# Shaping a minibinder against a Nudix hydrolase domain

The target is a Nudix hydrolase domain-containing protein, from a family known for cleaving nucleoside diphosphate derivatives. Its binding site spans beta strands and neighbouring loops, with a mix of aromatic, aliphatic and charged side chains.

The target sequence, which may be one domain of the full protein: MASPGSQRKAFSVAIFARHQARVLLIHHHRLKTWLPVGGELEEGETPLQAAHRELREETGLSGKFVESQSSVHGTPNGFIGYEEHAAGSKGLHMNFCFLADVDTDVIKPNEEFSNIRWVSSSTEIEDAPLNVKQILSKIL

The starting binder, with 65 residues and two helices joined by a loop: MSDEEEDRRFNRQMEESYRAMLAALEQHMDERGEYDEETRQELIEHLREQFRAIAEAYERRRRRR

Predicted structure:
Amino acid sequence: MASPGSQRKAFSVAIFARHQARVLLIHHHRLKTWLPVGGELEEGETPLQAAHRELREETGLSGKFVESQSSVHGTPNGFIGYEEHAAGSKGLHMNFCFLADVDTDVIKPNEEFSNIRWVSSSTEIEDAPLNVKQILSKIL
Amino acid sequence: MSDEEEDRRFNRQMEESYRAMLAALEQHMDERGEYDEETRQELIEHLREQFRAIAEAYERRRRRR
């Protein structure tokens, strides 16, 4: 018998892919808002491994995840923070966010996106979650 | 590098990564102040389970060599 109040929870990653002072955002079909690329961890993946895989799967890009400036030893390259958000029918995403520098802004088509956009500031996107805008203001 | 040295390096790296991710999760929960002890332990256990799965995947790959 299912517990009352139980919600699906999953670890996920988000990747802010940056090229020449612009960051890739995608308009997500299911969530209907502007988000960085990302997705859930697979069994046996670290957050950094998932970040590489999701970036490549969703865009075709290979990113350079630069050394973290965190004081916590063992922090993965590129890690910029943890946050949580509702992921619609997928429940709660416990999300590890990464910054990756990429050497091209040419991405492959992906059916999960209704649109894509390379933004140079957090003020260019009104329809994005507050945490996404806050992260953009720190990395642009 | 010997197999034993490789395994020790892997284990050390995974322990350090787990601690870093746990620190990030705990900081978030502390800043929000909205997590009761049961919920806090559930999230921490979920993170631990993810890292256990990483170690198991490593063990499977080692057996294929």
């Amino acid at each position: 018998m299912a517990s009352p109040g139980s919600q699906r929870k999953a670890f996920s990653v988000a990747i802010f892919a940056r090229h020449q002072a612009r960051v890739l955002l995608i308009h997500h079909h299911r969530l209907k808002t502007w988000l960085p690329v990302g997705g859930e961890l697979e069994e046996g993946e670290t957050p950094l491994q998932a970040a590489h895989r999701e970036l490549r799967e969703e865009t075709g890009l290979s990113g350079k995840f630069v050394e973290s400036q965190s004081s916590v030893h063992g922090t993965p390259n590129g890690f910029i923070g943890y946050e949580e958000h509702a992921a619609g029918s997928k429940g709660l995403h416990m999300n590890f966010c990464f910054l990756a520098d990429v050497d091209t802004d040419v991405i492959k088509p992906n059916e999960e996106f209704s649109n894509i956009r390379w933004v140079s500031s957090s003020t260019e996107i009104e329809d994005a979650p507050l945490n996404v805008k806050q992260i953009l203001s720190k990395i642009l | 590098m010997s197999d034993e040295e490789e395994d020790r390096r892997f284990n050390r790296q995974m322990e350090e990564s787990y601690r870093a991710m746990l620190a990030a999760l705990e900081q978030h929960m502390d800043e929000r102040g909205e997590y009761d002890e049961e919920t806090r332990q559930e999230l921490i256990e979920h993170l631990r389970e993810q890292f256990r799965a990483i170690a198991e995947a490593y063990e499977r790959r080692r057996r294929r060599r």

All structures and binding effects here come from a prediction model, not from laboratory measurements. Each variant makes one substitution in the parent, meaning the best design so far.

## 1. Phe51 to Met

Binder Phe51, on the second helix, only grazes target Pro47. What's the verdict on methionine here? Unfavourable, with weaker predicted binding. The model cannot place this variant on the target with confidence. So light a contact hardly explains the loss, though the rigid ring may help support the binder's own shape.

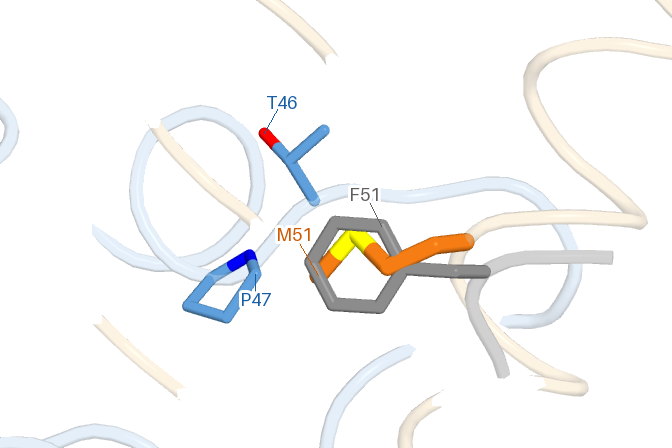
Phe51 to Met near target Thr46 and Pro47, with the old side chain in gray, the new one in orange and target residues in blue. In every panel, a dashed line is a polar contact in that particular model; the discussion ignores those that don't recur across predictions.

## 2. His46 to Glu

Binder His46, also on the second helix, rests against target Phe11 and Met94. Does glutamate weaken binding? No, predicted binding looks unaffected, and the parent stays. Glu46 keeps the Phe11 contact and gives up Met94, suggesting that histidine's touch on Met94 contributes little.

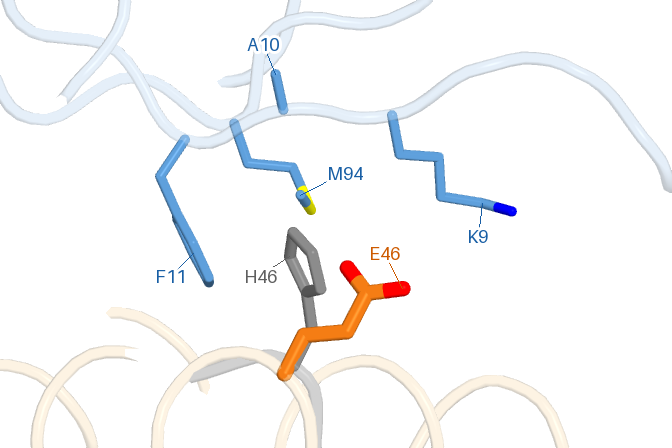
His46 to Glu beside target Lys9, Phe11 and Met94.

## 3. His46 to Trp

True or false: replacing binder His46 with tryptophan, against target Phe11 and Met94, would boost affinity. False; predicted affinity goes down. No reliable bound arrangement emerges. Although these target neighbours are hydrophobic, the broad, rigid indole may be too bulky to fit beside them.

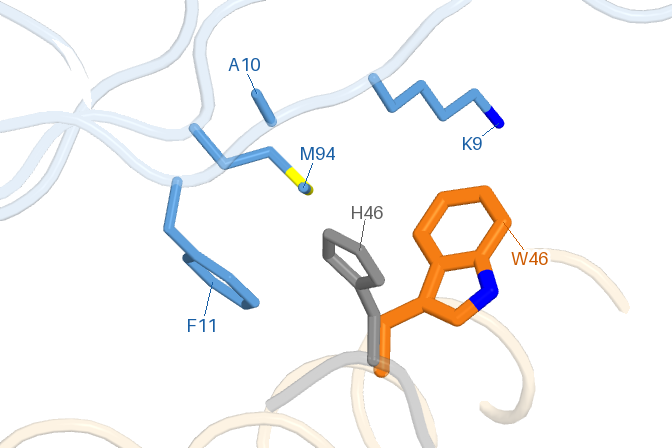
His46 to Trp, with target Lys9, Phe11 and Met94.

## 4. Met21 to Ile

On the first helix, binder Met21 nestles among target Pro47, Pro76, Phe79 and Phe96. How does isoleucine fare? Unfavourably: modelled binding is weaker, and the binder's position becomes uncertain. Isoleucine is also hydrophobic, but it is shorter and branches near the backbone, so it probably cannot follow methionine's path into this pocket.

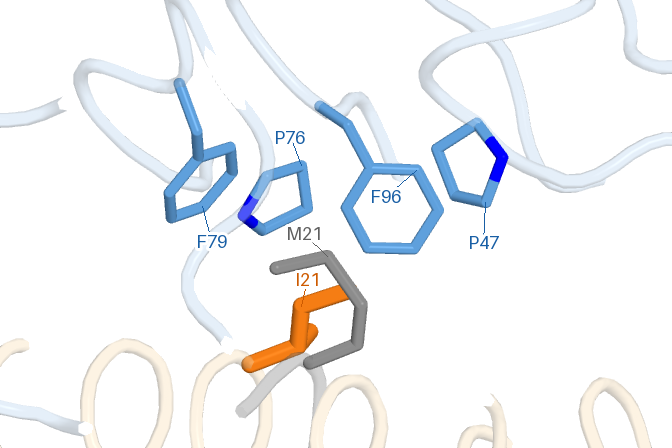
Met21 to Ile among target Pro47, Pro76, Phe79 and Phe96.

## 5. Phe51 to Leu

The parent's Phe51 makes just a glancing contact with target Pro47. Does leucine weaken binding? Yes, it is predicted to, and the model finds no convincing complex. With methionine and leucine both falling short, hydrophobicity alone seems insufficient here, and the flat aromatic shape may matter.

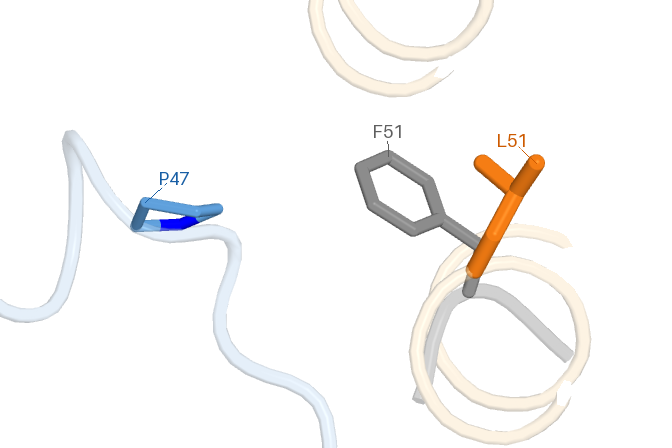
Phe51 to Leu next to target Pro47.

## 6. Met21 to Ala

Binder Met21 occupies the pocket of target Pro47, Pro76, Phe79 and Phe96. True or false: trimming it to alanine would boost affinity. False; computed affinity falls. The variant has no dependable placement, plausibly because a lone methyl group leaves the pocket mostly empty.

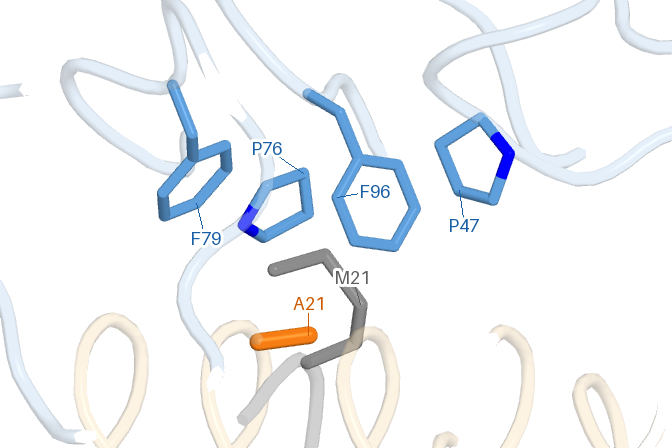
Met21 to Ala, surrounded by target Pro47, Pro76, Phe79 and Phe96.

## 7. Ala20 to Gln

Binder Ala20 lies against Thr75 in a target loop. What's the verdict on glutamine? Unfavourable, as binding is expected to weaken. The modelled complex is too uncertain to show new contacts. The first helix may pass so close to this loop that a long polar side chain has no room.

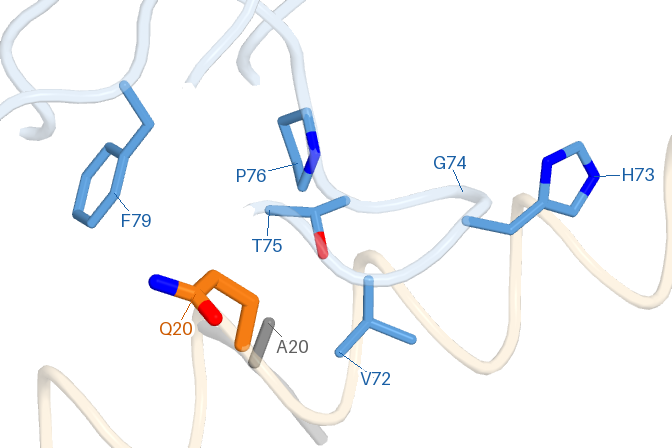
Ala20 to Gln alongside the target loop from Val72 to Pro76, and Phe79.

## 8. His46 to Arg

The parent still has His46 against target Phe11 and Met94. Does arginine weaken binding? No, it greatly strengthens predicted binding, and this variant becomes the parent.

Arg46 keeps the Phe11 contact, lies along target Lys9 and hydrogen bonds to that lysine's backbone. Elsewhere, binder Tyr35 settles against target Glu84, and binder Leu43 against target Met94. Arginine's length and flexibility probably deliver a hydrogen bond donor to a spot that the other side chains tried here cannot serve.

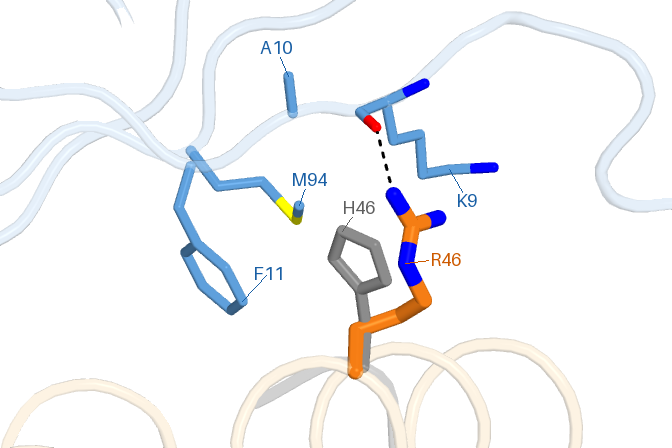
His46 to Arg near target Lys9, Phe11 and Met94.

## 9. Ile54 to Val

Binder Ile54, on the second helix, covers target loop residues Gly44, Glu45 and Thr46. True or false: valine would boost affinity. True, predicted affinity goes up, and Val54 is carried forward with Arg46.

Valine touches the same loop residues, while binder Phe51 gains a contact with target Thr46. Isoleucine's particular shape may have kept the helix from seating comfortably against the loop.

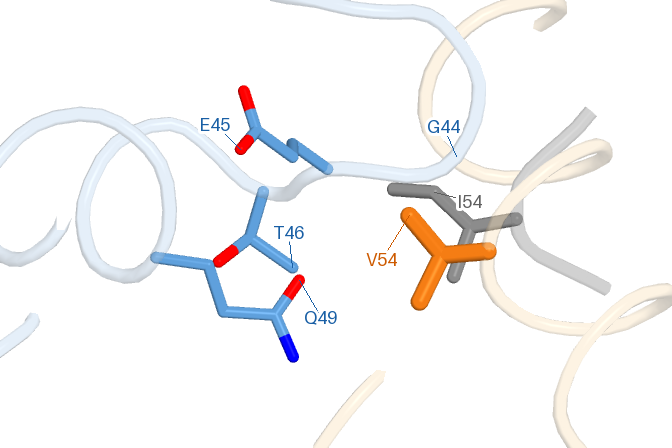
Ile54 to Val beside target Gly44, Glu45 and Thr46.

## 10. Met21 to Ala

In the updated parent, Met21 still meets target Pro47, Pro76, Phe79 and Phe96. What's the verdict on alanine now? Strongly unfavourable, with far weaker predicted binding. The model loses confidence in where the binder sits. Gains on the second helix apparently cannot compensate for vacating this pocket.

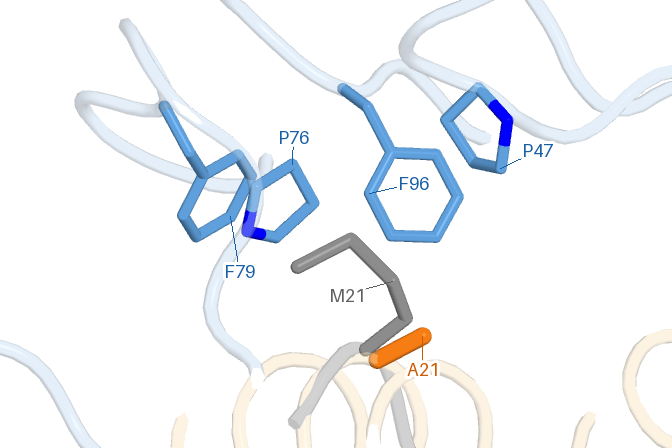
Met21 to Ala, with target Pro47, Pro76, Phe79 and Phe96.

## 11. Glu42 to Phe

The binder's Glu42, early in the second helix, forms a salt bridge with target Lys9. Does phenylalanine weaken binding? Yes, in the prediction it does. Phe42 leans on Lys9 but cannot pair with its charge, and that packing probably fails to repay the lost salt bridge.

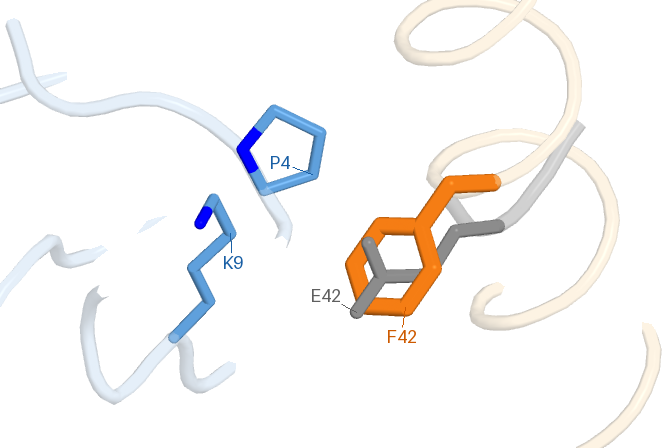
Binder Glu42 to Phe near target Pro4 and Lys9.

## 12. Leu43 to Arg

Binder Leu43 touches target Met94. True or false: arginine here would boost affinity. True, computed affinity rises, and Arg43 joins Arg46 and Val54 in the parent.

Arg43 contacts target Lys9, Glu84 and Met94, forming a salt bridge with Glu84. Binder His28 also gains contact with target Glu83, and binder Arg46 with target Met94. Both arginines now sit near the positive charge of Lys9, but the new charge pair seems to outweigh any repulsion, while the hydrocarbon stem of Arg43 can stand in for leucine.

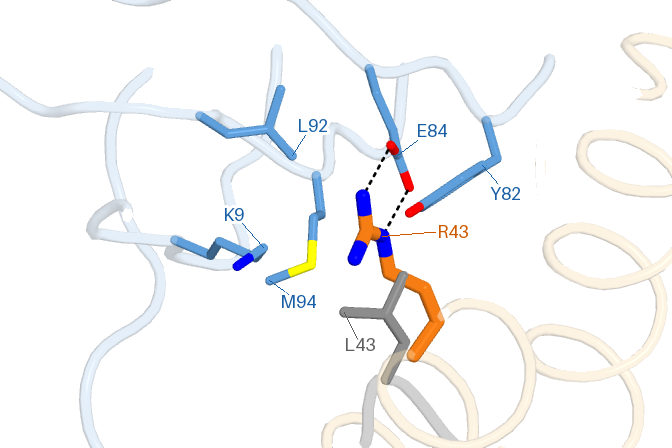
Leu43 to Arg among target Lys9, Tyr82, Glu84, Leu92 and Met94.

## 13. Met21 to Ala

With both arginines in place, binder Met21 remains tucked against target Pro47, Pro76, Phe79 and Phe96. How does alanine fare in this setting? Very unfavourably: modelled binding is far weaker. Again no trustworthy complex appears, suggesting that a salt bridge elsewhere is no substitute for this hydrophobic anchor.

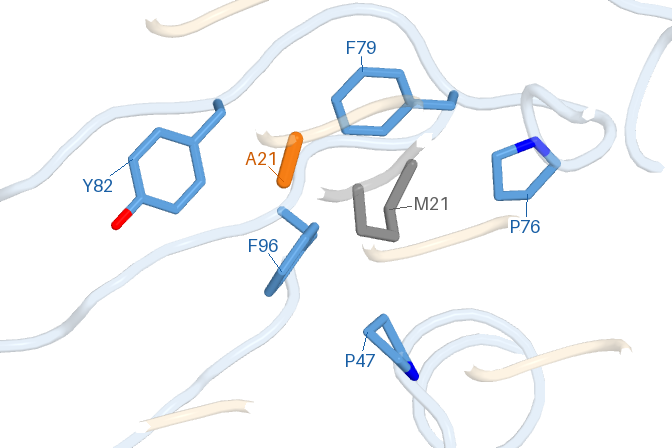
Met21 to Ala amid target Pro47, Pro76, Phe79, Tyr82 and Phe96.

## 14. His28 to Tyr

Binder His28, on the first helix, lies over target strand residues Tyr82 and Glu83. Does tyrosine weaken binding? No, predicted binding is about the same, so the parent keeps histidine.

Tyr28 retains those contacts and reaches target Glu84, hydrogen bonding to its backbone. Meanwhile binder Phe51 loses touch with target Thr46. The gain and the loss may offset each other.

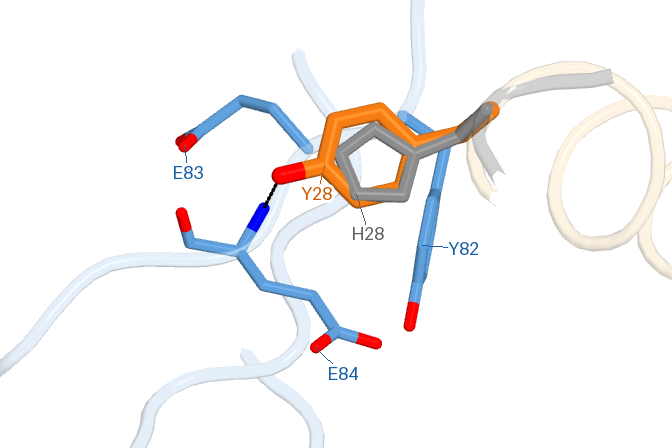
His28 to Tyr beside target Tyr82, Glu83 and Glu84.

## 15. Val54 to His

Binder Val54 sits against target Gly44, Glu45 and Thr46. True or false: histidine would boost affinity. False; expected affinity stays level, and valine remains.

His54 touches Gly44 and Thr46, trading the Glu45 contact for a hydrogen bond to the Gly44 backbone. Since this larger residue is tolerated, valine's advantage over isoleucine is probably not a matter of size alone.

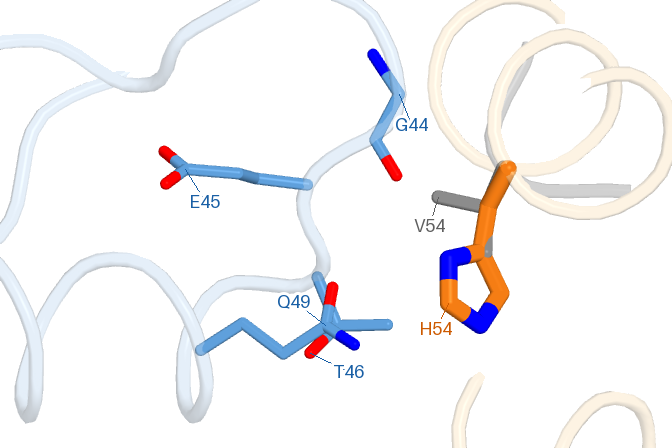
Val54 to His, with target Gly44, Glu45 and Thr46.

## 16. Phe51 to Tyr

The parent's Phe51 now rests on target Thr46 and Pro47. What's the verdict on tyrosine? Neutral. Predicted binding is essentially unchanged, and phenylalanine stays. Tyr51 makes the same contacts, which fits a preference for an aromatic ring, although methionine and leucine were tried in an earlier parent.

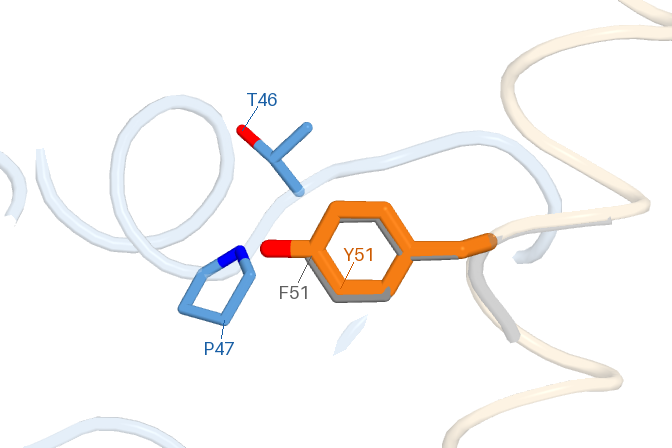
Phe51 to Tyr next to target Thr46 and Pro47.

## 17. Glu42 to Trp

In this parent, binder Glu42 touches target Lys9 without forming a salt bridge. Does tryptophan weaken binding? No, computed binding looks unaffected, and the substitution is not kept.

Trp42 contacts target Lys9 and Met94. Binder Arg43 loses its packing against target Lys9 and Glu84, but also escapes the nearby charge of Lys9. These shifts may balance out, and unlike phenylalanine earlier, tryptophan replaces a glutamate with no salt bridge to lose.

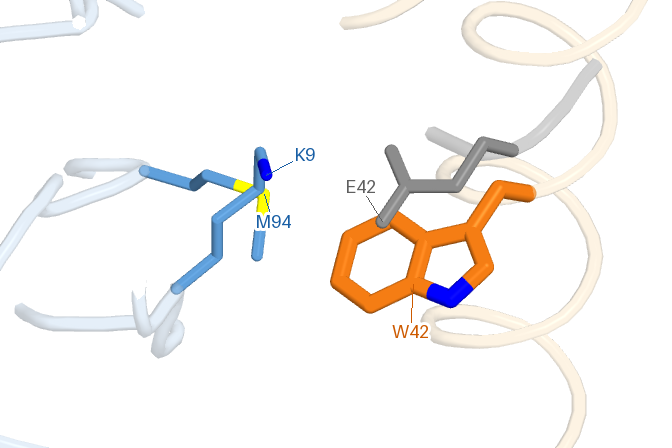
Binder Glu42 to Trp near target Lys9 and Met94.

## 18. Arg43 to Glu

Binder Arg43 pairs with target Glu84, touches Met94 and lies against the like-charged Lys9. True or false: reversing its charge with glutamate would boost affinity. False; predicted affinity drops sharply.

Glu43 forms a salt bridge with Lys9 but abandons Glu84 and Met94. Packing is also lost between binder His28 and target Glu83, and between binder Tyr35 and target Glu84. Holding the Glu84 and Met94 side of the site appears to matter more than pairing with the lysine.

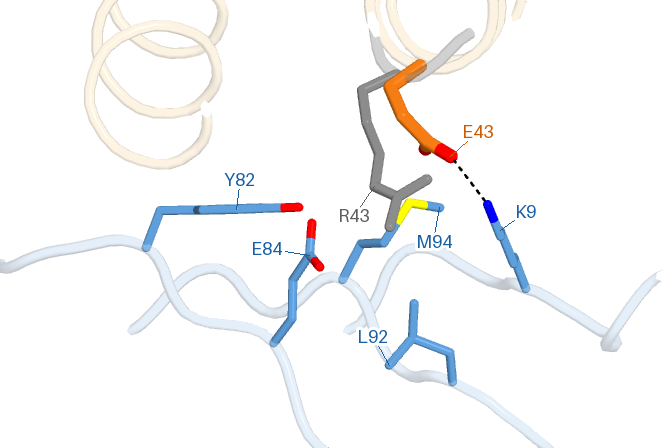
Arg43 to Glu among target Lys9, Tyr82, Glu84, Leu92 and Met94.

## The best design

Variant 12 is the best overall, combining His46 to Arg, Ile54 to Val and Leu43 to Arg. It is predicted to bind far better than the starting design, with a confidently modelled interface.

Its sequence: MSDEEEDRRFNRQMEESYRAMLAALEQHMDERGEYDEETRQERIERLREQFRAVAEAYERRRRRR

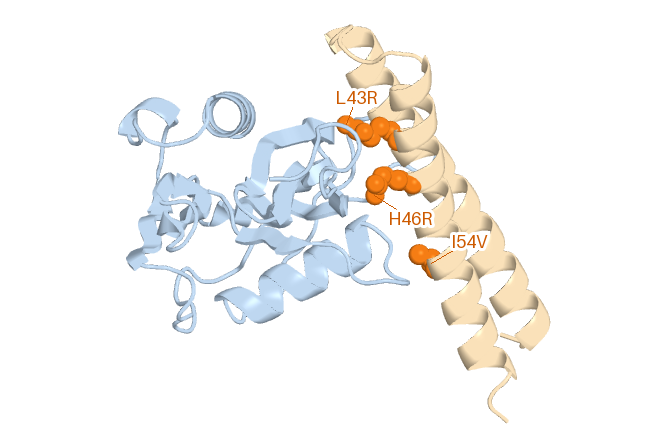
The final complex, with the target in pale blue, the binder in pale orange and the substituted side chains Arg43, Arg46 and Val54 as orange spheres.

## What this target wants from a binder

On the binder's first helix, the predictions favour a long, flexible hydrophobic side chain, Met21, in the pocket of target Pro47, Pro76, Phe79 and Phe96. Next to it they favour a small Ala20 against target Gly74 and Thr75. Histidine and tyrosine serve about equally at binder position 28. Hydrogen bonds from binder Glu16 to target His73 and from binder Tyr35 to target Glu84 also appear in the model, though no variant tests them.

On the second helix, the predictions favour arginine at both 43 and 46. Arg43 pairs with target Glu84, while Arg46 spans target Lys9, Phe11 and Met94. The backbone hydrogen bond that Arg46 first makes is absent from the final model, so its reach and packing may be the lasting benefit. Binder position 51 appears to want an aromatic ring, and position 54 suits valine or histidine against the target's Gly44 to Thr46 loop.

The predictions argue against shortening or branching binder Met21, putting glutamine at 20 or tryptophan at 46, and removing the ring at 51. They also favour keeping binder Glu42 wherever it forms a salt bridge, and avoiding a negative charge at binder position 43, even with target Lys9 close by.